Nanobody design against a 14-3-3 domain-containing protein from Rotaria sordida

Target sequence: MPAAHPIRLGQALGFATFYYEILNARELACHLAKEAFDDALAELDTLNEDSYKDSISLMQLLRDNLTLWTNDAFNNNDVNQLEEH

Starting nanobody, numbered sequentially rather than by an antibody scheme: EVQLQASGGGLVQAGGSLRLSCAASGRTSNILFMAWFRQAPGKEREFVTAIFWSDGSTSYTDSVKGRFTISRDNAKNTVYLEMNSLKPEDTAVYYCATYAYDISGRRYPVSVLAYWGQGTQVTVSS

Here is the predicted structure of the unmutated complex.
């Protein structure tokens, strides 16, 4: 399954979120999110038109969460389990 | 938004079994994983187990490995927690949770959102 396929990207987002929120494994979560984003970017041209929009959306989520998780660690050490918006 | 209905709790003797269920309704697309947590009196809520939506893989906290099994019914958006060889220390309120993403076009980073069900009491007597 291509790295840019929405199913692969959703899988990566799910595992990274689990590591971050449940296991408090920030570094692993960030690594997983970055790796999935970079791999998808390299293979983005392999997608058909129907999957392209979903893949882009999931890549944006991976990047956004990576940014949030990096800033959270940089600015403070407390893990906020409350819903974010 | 996802609504969760947990059920199946009760009173059992040590060594007994219970099956909990958690049914998800509402916007159930974009689920990443569903998880069970528990909170014993005077203790913090702790992770018990999770099942990932994409591939059905599972994770368990060490204290329940080999005794608890999480499973999923794809047709009903329902997860089950089969609890065997129950011990008094398993006594707790059990909560199910769903972690899902929302891609509705927000400009700022979009977090994975957690939705929580009502708790169901499990009591294991010695």
């Amino acid at each position: 399954m291509p790295a840019a396929h929405p199913i692969r990207l959703g899988q990566a987002l799910g595992f990274a979120t689990f590591y971050y929120e449940i296991l408090n494994a920030r570094e692993l979560a960030c690594h997983l999110a970055k790796e999935a984003f970079d791999d998808a970017l390299a293979e983005l041209d392999t997608l058909n038109e129907d999957s392209y929009k979903d893949s882009i959306s999931l890549m944006q989520l991976l990047r956004d969460n990576l940014t949030l998780w990096t800033n959270d660690a940089f600015n403070n050490n407390d893990v906020n389990q409350l819903e974010e918006h | 938004e996802v609504q969760l209905q947990a059920s199946g709790g009760g009173l059992v003797q040590a060594g007994g079994s219970l099956r909990l269920s958690c049914a998800a309704s509402g916007r159930t697309s974009n689920i990443l994983f569903m998880a069970w947590f528990r909170q014993a009196p005077g203790k913090e809520r702790e992770f018990v187990t999770a099942i990932f939506w994409s591939d059905g893989s599972t994770s368990y906290t060490d204290s329940v490995k080999g005794r608890f099994t999480i499973s999923r019914d794809n047709a009903k958006n329902t997860v089950y927690l089969e609890m065997n060889s129950l011990k008094p220390e398993d006594t707790a309120v059990y909560y199910c949770a769903t972690y899902a993403y929302d891609i509705s076009g927000r400009r700022y980073p979009v977090s994975v959102l957690a939705y929580w069900g009502q708790g169901t009491q499990v009591t294991v007597s010695s």

All structures and binding effects were computed with a model, not measured.

Step 1. Two replacements were made in the binder's CDR3 loop: tyrosine 108 to arginine and serine 111 to leucine. Tyr108 had only grazed target Asp64, and Ser111 had only grazed target Asn65 and Leu68. The variant's predicted affinity was higher than that of the starting design, and both replacements were carried forward. Arg108 formed a salt bridge with target Asp64 and lay against Gln60, though it also came near the like charge of Arg63. Leu111 rested on target Leu68. The charge pair and the hydrophobic contact were both plausible gains, and their shares could not be separated.

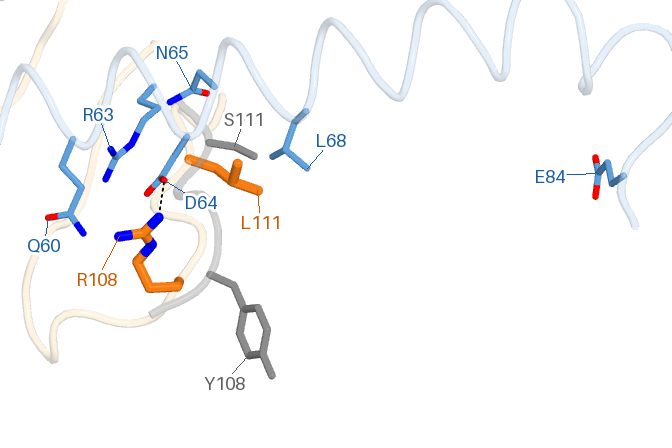
Binder tyrosine 108 to arginine and serine 111 to leucine near target Gln60, Arg63, Asp64, Asn65 and Leu68, with old side chains gray, new ones orange and target residues blue. Throughout, dashed lines are the polar contacts of just the one model drawn; the text counts only contacts that most of the models share.

Step 2. Binder phenylalanine 33 to tyrosine, in CDR1, was combined with aspartate 55 to lysine, in CDR2. Phe33 had sat against target Thr17, Phe18 and Ile22, and Asp55 had hydrogen-bonded to target Gln11. Relative to the best design so far, predicted binding deteriorated sharply. The model could not place this variant reliably, so no new contacts could be read. A hydroxyl on a largely hydrophobic patch, a charge reversal beside Gln11, or both may have been responsible.

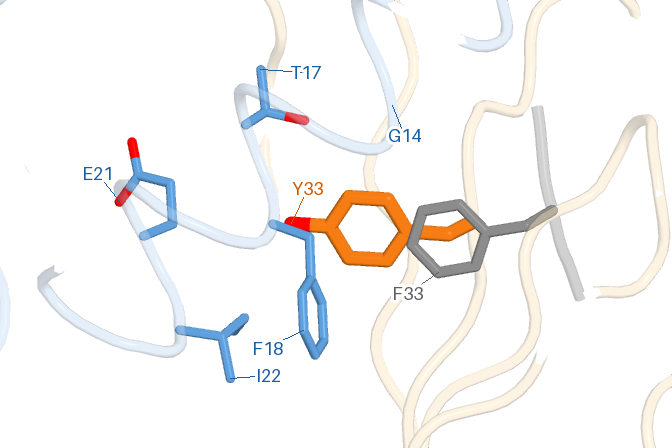
Binder phenylalanine 33 to tyrosine, with target Thr17, Phe18 and Ile22.

Step 3. The replacements were isoleucine 103 to proline and leucine 111 to tyrosine, both in CDR3. Ile103 had touched target Leu61, and Leu111 had touched target Leu68. The variant was predicted to engage the target about as strongly as the best design so far, and it was not adopted. Pro103 made no lasting contact, while Tyr111 spread across target Asp64, Asn65 and Leu68. Either both changes were tolerated, or the ring's broader contact offset the loss at position 103.

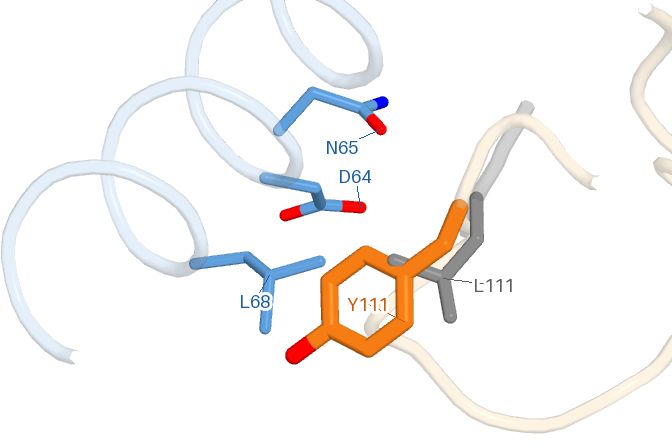
Binder leucine 111 to tyrosine, with target Asp64, Asn65 and Leu68.

Step 4. Binder aspartate 55 to tyrosine was paired with tyrosine 101 to asparagine, in CDR3. Asp55 had hydrogen-bonded to target Gln11, and Tyr101 had covered target Leu13, Leu58 and Leu61. Computed affinity was far lower than that of the best design so far. Tyr55 reached target Met1, Ile7 and Gln11, with a backbone hydrogen bond to the last, but Asn101 retained only Leu61. The binder shifted, gaining contacts through Leu32 and Ser57 while losing the Arg108 salt bridge and contacts from Ile103 and Val112. A small polar side chain probably covered the three leucines poorly, though Tyr55 may also have displaced the binder.

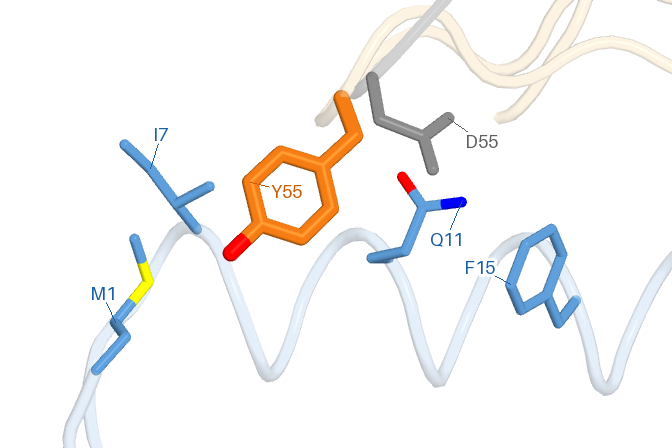
Binder aspartate 55 to tyrosine, with target Met1, Ile7, Gln11 and Phe15.

Step 5. This step combined leucine 32 to valine, in CDR1, with proline 109 to arginine, in CDR3. Leu32 had lain against target Leu13 and Gly14, and Pro109 against target Asp64. Modelled binding deteriorated greatly relative to the best design so far. Both new residues kept those partners, and binder Leu111 gained contact with Asp64. However, Arg108 lost its salt bridge and Ile103 left target Leu61. Proline restricts the backbone, so removing it may have loosened the loop, although a cost from the shorter valine could not be excluded.

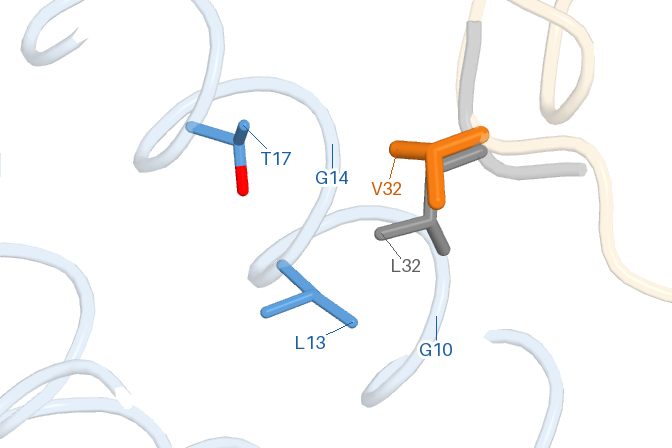
Binder leucine 32 to valine, with target Gly10, Leu13, Gly14 and Thr17.

Step 6. Tyrosine 99 to tryptophan and tyrosine 101 to asparagine were made together in CDR3. Tyr99 had contacted target Glu21 and Ile22, and Tyr101 target Leu13, Leu58 and Leu61. In the model, the variant engaged the target less strongly than the best design so far did. Trp99 kept both partners and added Thr17, while Asn101 again held only Leu61. The hydrogen bond from binder Asp55 to target Gln11 disappeared, as did the Ile103 contact. Two losses with Asn101 suggested that the leucine cluster needed a large ring, though neither isolated that replacement.

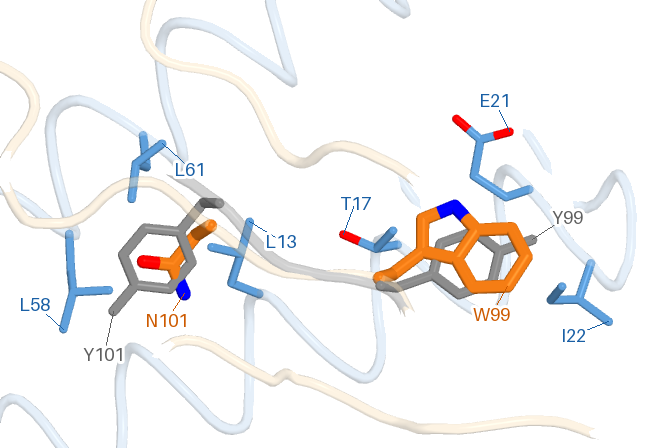
Binder tyrosine 99 to tryptophan and tyrosine 101 to asparagine, with target Leu13, Thr17, Glu21, Ile22, Leu58 and Leu61.

Step 7. The replacements were glycine 105 to serine and leucine 113 to lysine, at CDR3 positions with no consistent target contact. Predicted affinity was higher than that of the best design so far, and both were carried forward. Neither new residue settled against the target, and the only added contact was between binder Leu111 and target Asp64. That contact had also appeared in step 5, so it did not readily explain the gain. An indirect effect on the loop's shape was possible.

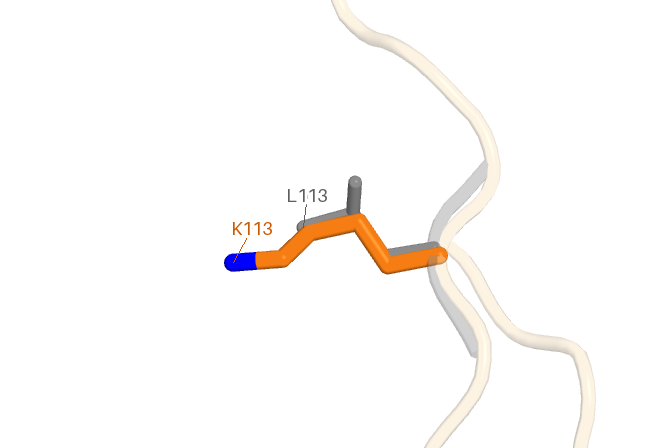
Binder leucine 113 to lysine, with no target residue close enough to be drawn.

Step 8. Binder valine 110 to isoleucine was paired with leucine 111 to serine. Val110 had touched target Leu61 and made backbone hydrogen bonds to Asp64 and Asn65, while Leu111 had covered Asp64, Asn65 and Leu68. Against the best design so far, computed binding deteriorated. Both new residues merely brushed target Leu61. Binder Pro109 also left Asp64, and Val112 lost its backbone hydrogen bond to Asn65. A bulky residue at 111 may have held this stretch against the target helix, though the extra carbon at 110 could also have disturbed it.

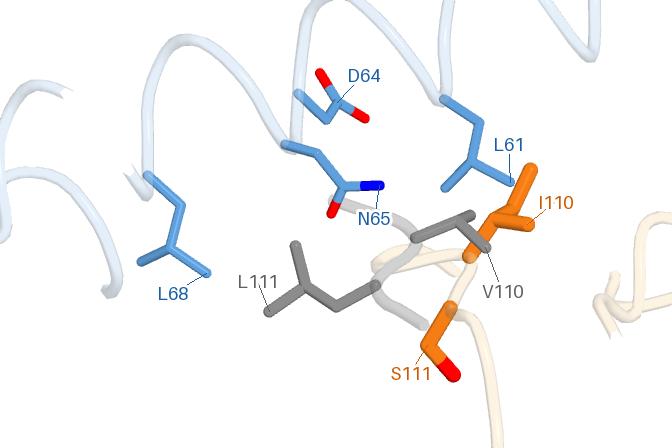
Binder valine 110 to isoleucine and leucine 111 to serine, with target Leu61, Asp64, Asn65 and Leu68.

Step 9. Leucine 32 to proline and aspartate 55 to phenylalanine were tried next in the binder. Leu32 had rested on target Leu13 and Gly14, and Asp55 had hydrogen-bonded to Gln11. The variant was expected to engage the target much less strongly than the best design so far. No dependable arrangement of the complex emerged. Proline may have distorted CDR1, and phenylalanine has no side-chain group to replace the hydrogen bond, but neither explanation could be checked.

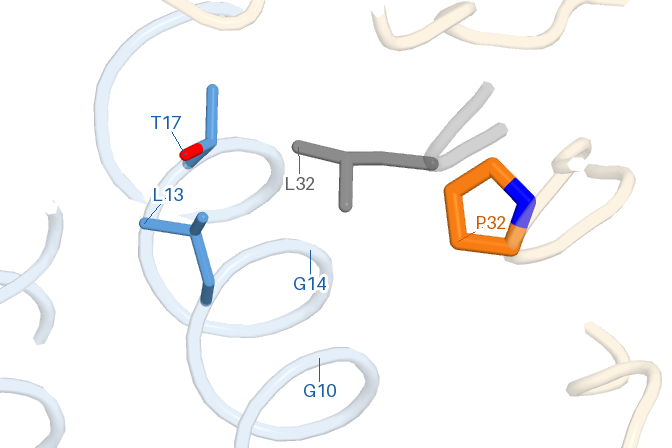
Binder leucine 32 to proline, with target Gly10, Leu13, Gly14 and Thr17.

Step 10. Binder phenylalanine 33 to tyrosine was combined with proline 109 to alanine. Phe33 had contacted target Thr17, Phe18 and Ile22, and Pro109 target Asp64. Predicted affinity fell far below that of the best design so far. Tyr33 kept Phe18 but exchanged its other partners for Gly14, and Ala109 made no stable contact. Binder Tyr99 left target Glu21, and Val110 lost both backbone hydrogen bonds. The hydroxyl may have displaced the ring while the missing proline relaxed CDR3.

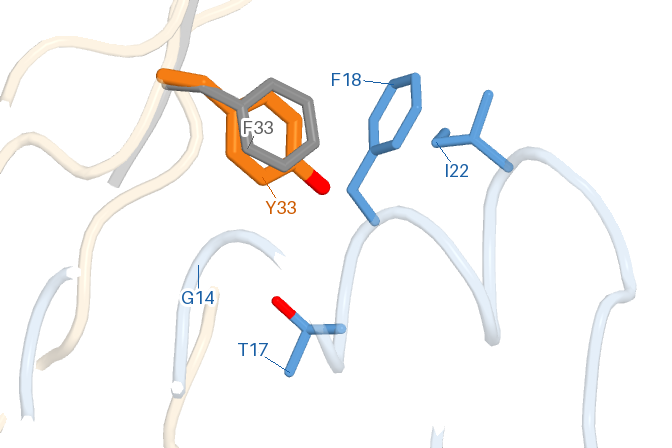
Binder phenylalanine 33 to tyrosine, with target Gly14, Thr17, Phe18 and Ile22.

Step 11. The binder received leucine 32 to tryptophan and valine 110 to aspartate. Leu32 had touched target Leu13 and Gly14, while Val110 had touched Leu61 and bonded through its backbone to Asp64 and Asn65. Modelled binding deteriorated severely compared with the best design so far. The variant's position on the target was too uncertain to assign contacts. Tryptophan may have been too large so close to the helix, and aspartate would have brought negative charge beside hydrophobic Leu61 and acidic Asp64.

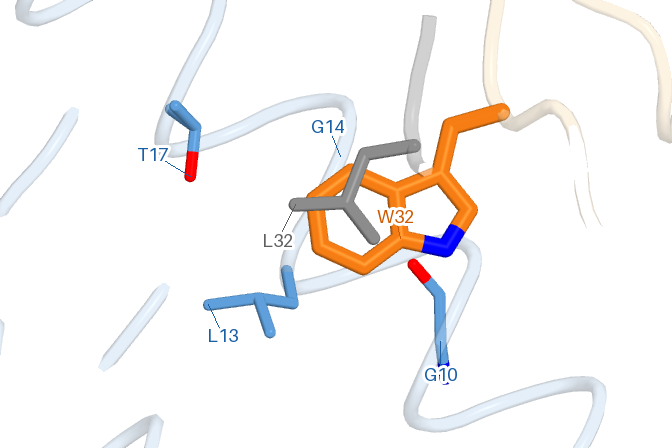
Binder leucine 32 to tryptophan, with target Gly10, Leu13, Gly14 and Thr17.

Step 12. Leucine 111 to glutamate and valine 112 to glutamine were made in CDR3. Leu111 had covered target Asp64, Asn65 and Leu68, and Val112 had contacted Leu13 and Thr17, with a backbone hydrogen bond to Asn65. The variant was predicted to engage the target less strongly than the best design so far did. Glu111 only skimmed target Leu61, while Gln112 lay against it and hydrogen-bonded to Thr17 and Asn65. Binder Ile103 and Val110 gained contacts around target Ser57, but Pro109 left Asp64 and Val110 lost both backbone bonds. The loop appeared to have slid, perhaps because glutamate, like serine, lacked the hydrophobic bulk to hold Leu68.

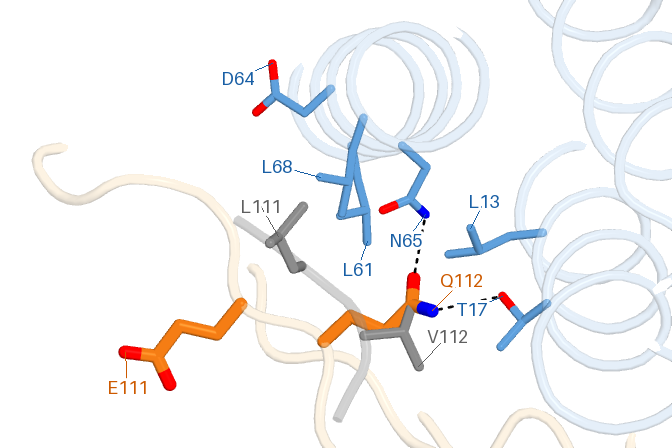
Binder leucine 111 to glutamate and valine 112 to glutamine, with target Leu13, Thr17, Leu61, Asp64, Asn65 and Leu68.

Step 13. Binder aspartate 55 to tyrosine was paired with proline 109 to arginine. Asp55 had hydrogen-bonded to target Gln11, and Pro109 had touched Asp64. Computed affinity was much lower than that of the best design so far. Tyr55 again met target Met1, Ile7 and Gln11, and binder Phe33, Ser54 and Ser57 gained contacts along the Gln11 helix. Arg109 only grazed target Leu68, and binder Val112 lost Leu13 and its bond to Asn65. The added contacts apparently could not make up for a disturbed CDR3.

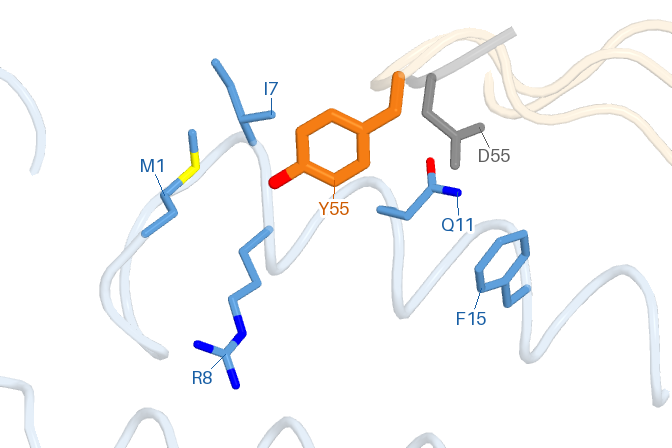
Binder aspartate 55 to tyrosine, with target Met1, Ile7, Arg8, Gln11 and Phe15.

Step 14. Phenylalanine 52 to valine, in CDR2, accompanied valine 110 to histidine. Phe52 had spanned target Gly14, Phe15 and Phe18, and Val110 had touched Leu61, with backbone bonds to Asp64 and Asn65. Relative to the best design so far, predicted binding deteriorated greatly. Val52 reached only Phe15, while His110 kept Leu61 and the Asp64 bond but lost the one to Asn65. Glycine leaves room on a helix for a flat ring, and valine probably could not fill that space between the two phenylalanines.

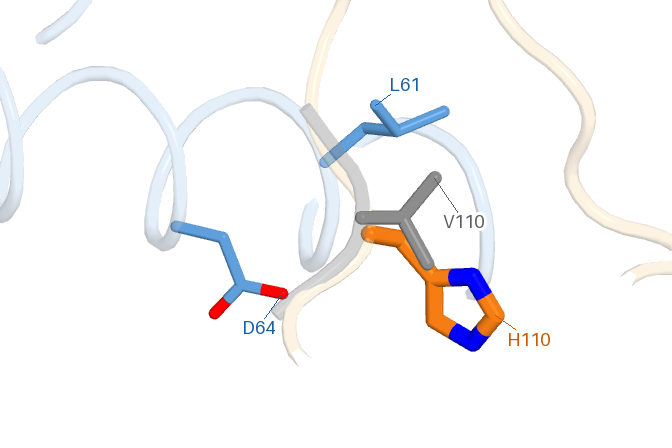
Binder valine 110 to histidine, with target Leu61 and Asp64.

Step 15. The binder replacements were phenylalanine 52 to serine and isoleucine 103 to leucine. Phe52 had covered target Gly14, Phe15 and Phe18, whereas Ile103 by now only brushed Leu61. The variant was computed to engage the target far less strongly than the best design so far did. The model found no trustworthy placement for it. Loss of the ring at 52 seemed the likelier cause, since the other change was conservative and at a marginal contact.

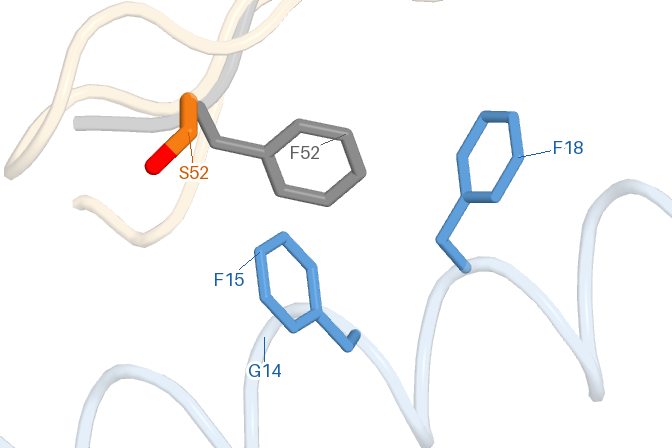
Binder phenylalanine 52 to serine, laid onto the earlier design's pose, with target Gly14, Phe15 and Phe18.

Step 16. Serine 54 to histidine, in CDR2, was combined with proline 109 to valine. Ser54 had touched target Gln11, and Pro109 target Asp64. Expected affinity was far lower than that of the best design so far. His54 stayed against Gln11, but Val109 had no persistent contact, and binder Val110 lost Leu61 and both backbone bonds. The damage lay around position 109, again suggesting that proline shaped this stretch.

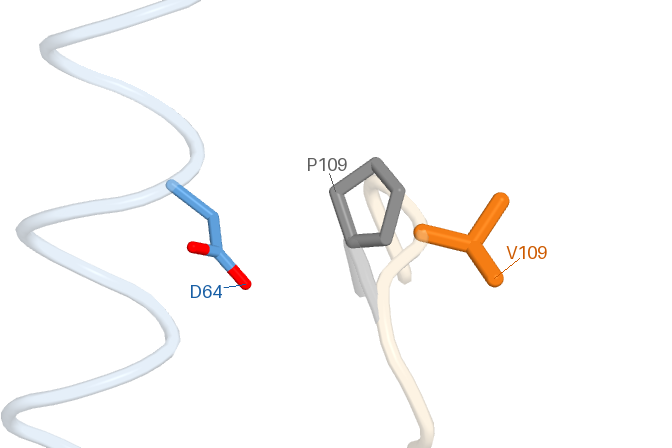
Binder proline 109 to valine, with target Asp64.

Step 17. Alanine 50 to glycine, in CDR2, was paired with valine 112 to threonine. Ala50 had touched target Phe18, and Val112 had contacted Leu13 and Thr17, with a backbone bond to Asn65. Modelled binding deteriorated sharply relative to the best design so far. Gly50 no longer reached the target. Thr112 kept the valine's contacts and added a hydrogen bond to Asn65, while binder Val110 lost its own bond to that residue. A gap beside Phe18 or rearranged bonding at Asn65 may have contributed, but these modest changes did not fully explain so large a drop.

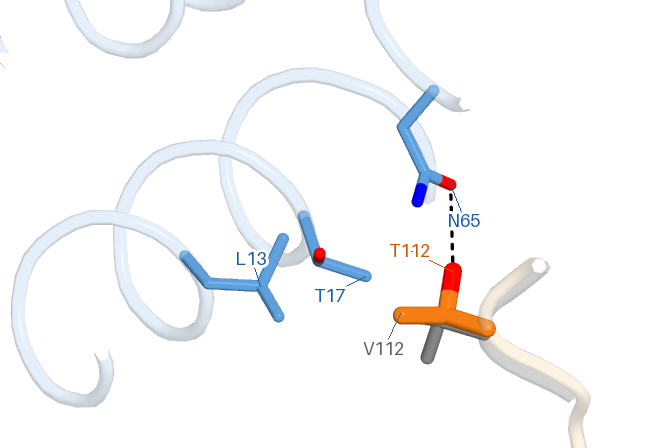
Binder valine 112 to threonine, with target Leu13, Thr17 and Asn65.

The best design overall came from step 7 and carried Ser105, Arg108, Leu111 and Lys113. It was predicted to bind far better than the starting nanobody, with a confidently modelled interface.

Final sequence: EVQLQASGGGLVQAGGSLRLSCAASGRTSNILFMAWFRQAPGKEREFVTAIFWSDGSTSYTDSVKGRFTISRDNAKNTVYLEMNSLKPEDTAVYYCATYAYDISSRRRPVLVKAYWGQGTQVTVSS

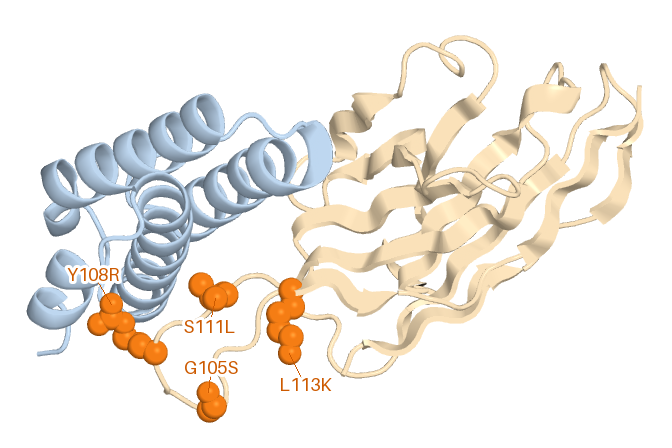
The whole final complex, with the target pale blue, the binder pale orange and the side chains that differ from the start as orange spheres.

The predictions favored a mostly hydrophobic binder surface across two helical stretches of the target, although every replacement was paired, so individual preferences remained inferences. From target Gln11 to Ile22, they favored phenylalanine at binder positions 33 and 52, Ala50 beside target Phe18, Leu32 against Leu13 and Gly14, and Asp55 bonded to Gln11. Binder Tyr99 covered target Glu21 and Ile22. Framework Phe37 and Phe47 also met this patch but were never varied.

From target Leu58 to Leu68, the predictions favored an aromatic ring at binder 101 over the leucine cluster, arginine at 108 for target Asp64, and proline at 109. They also favored valines at 110 and 112, whose backbones bonded to target Asp64 and Asn65, and a bulky residue at 111, leucine or possibly tyrosine, over Leu68. Binder position 103 seemed dispensable, while Ser105 and Lys113 were favored together without touching the target. The predictions argued against shrinking the rings at 52 and 101, adding a hydroxyl at 33, replacing Leu32, Asp55 or Pro109, and putting polar side chains at 110 or 112, or small or acidic ones at 111. Variants that gained contacts at the edges while loosening the grip of CDR3 were predicted to bind worse.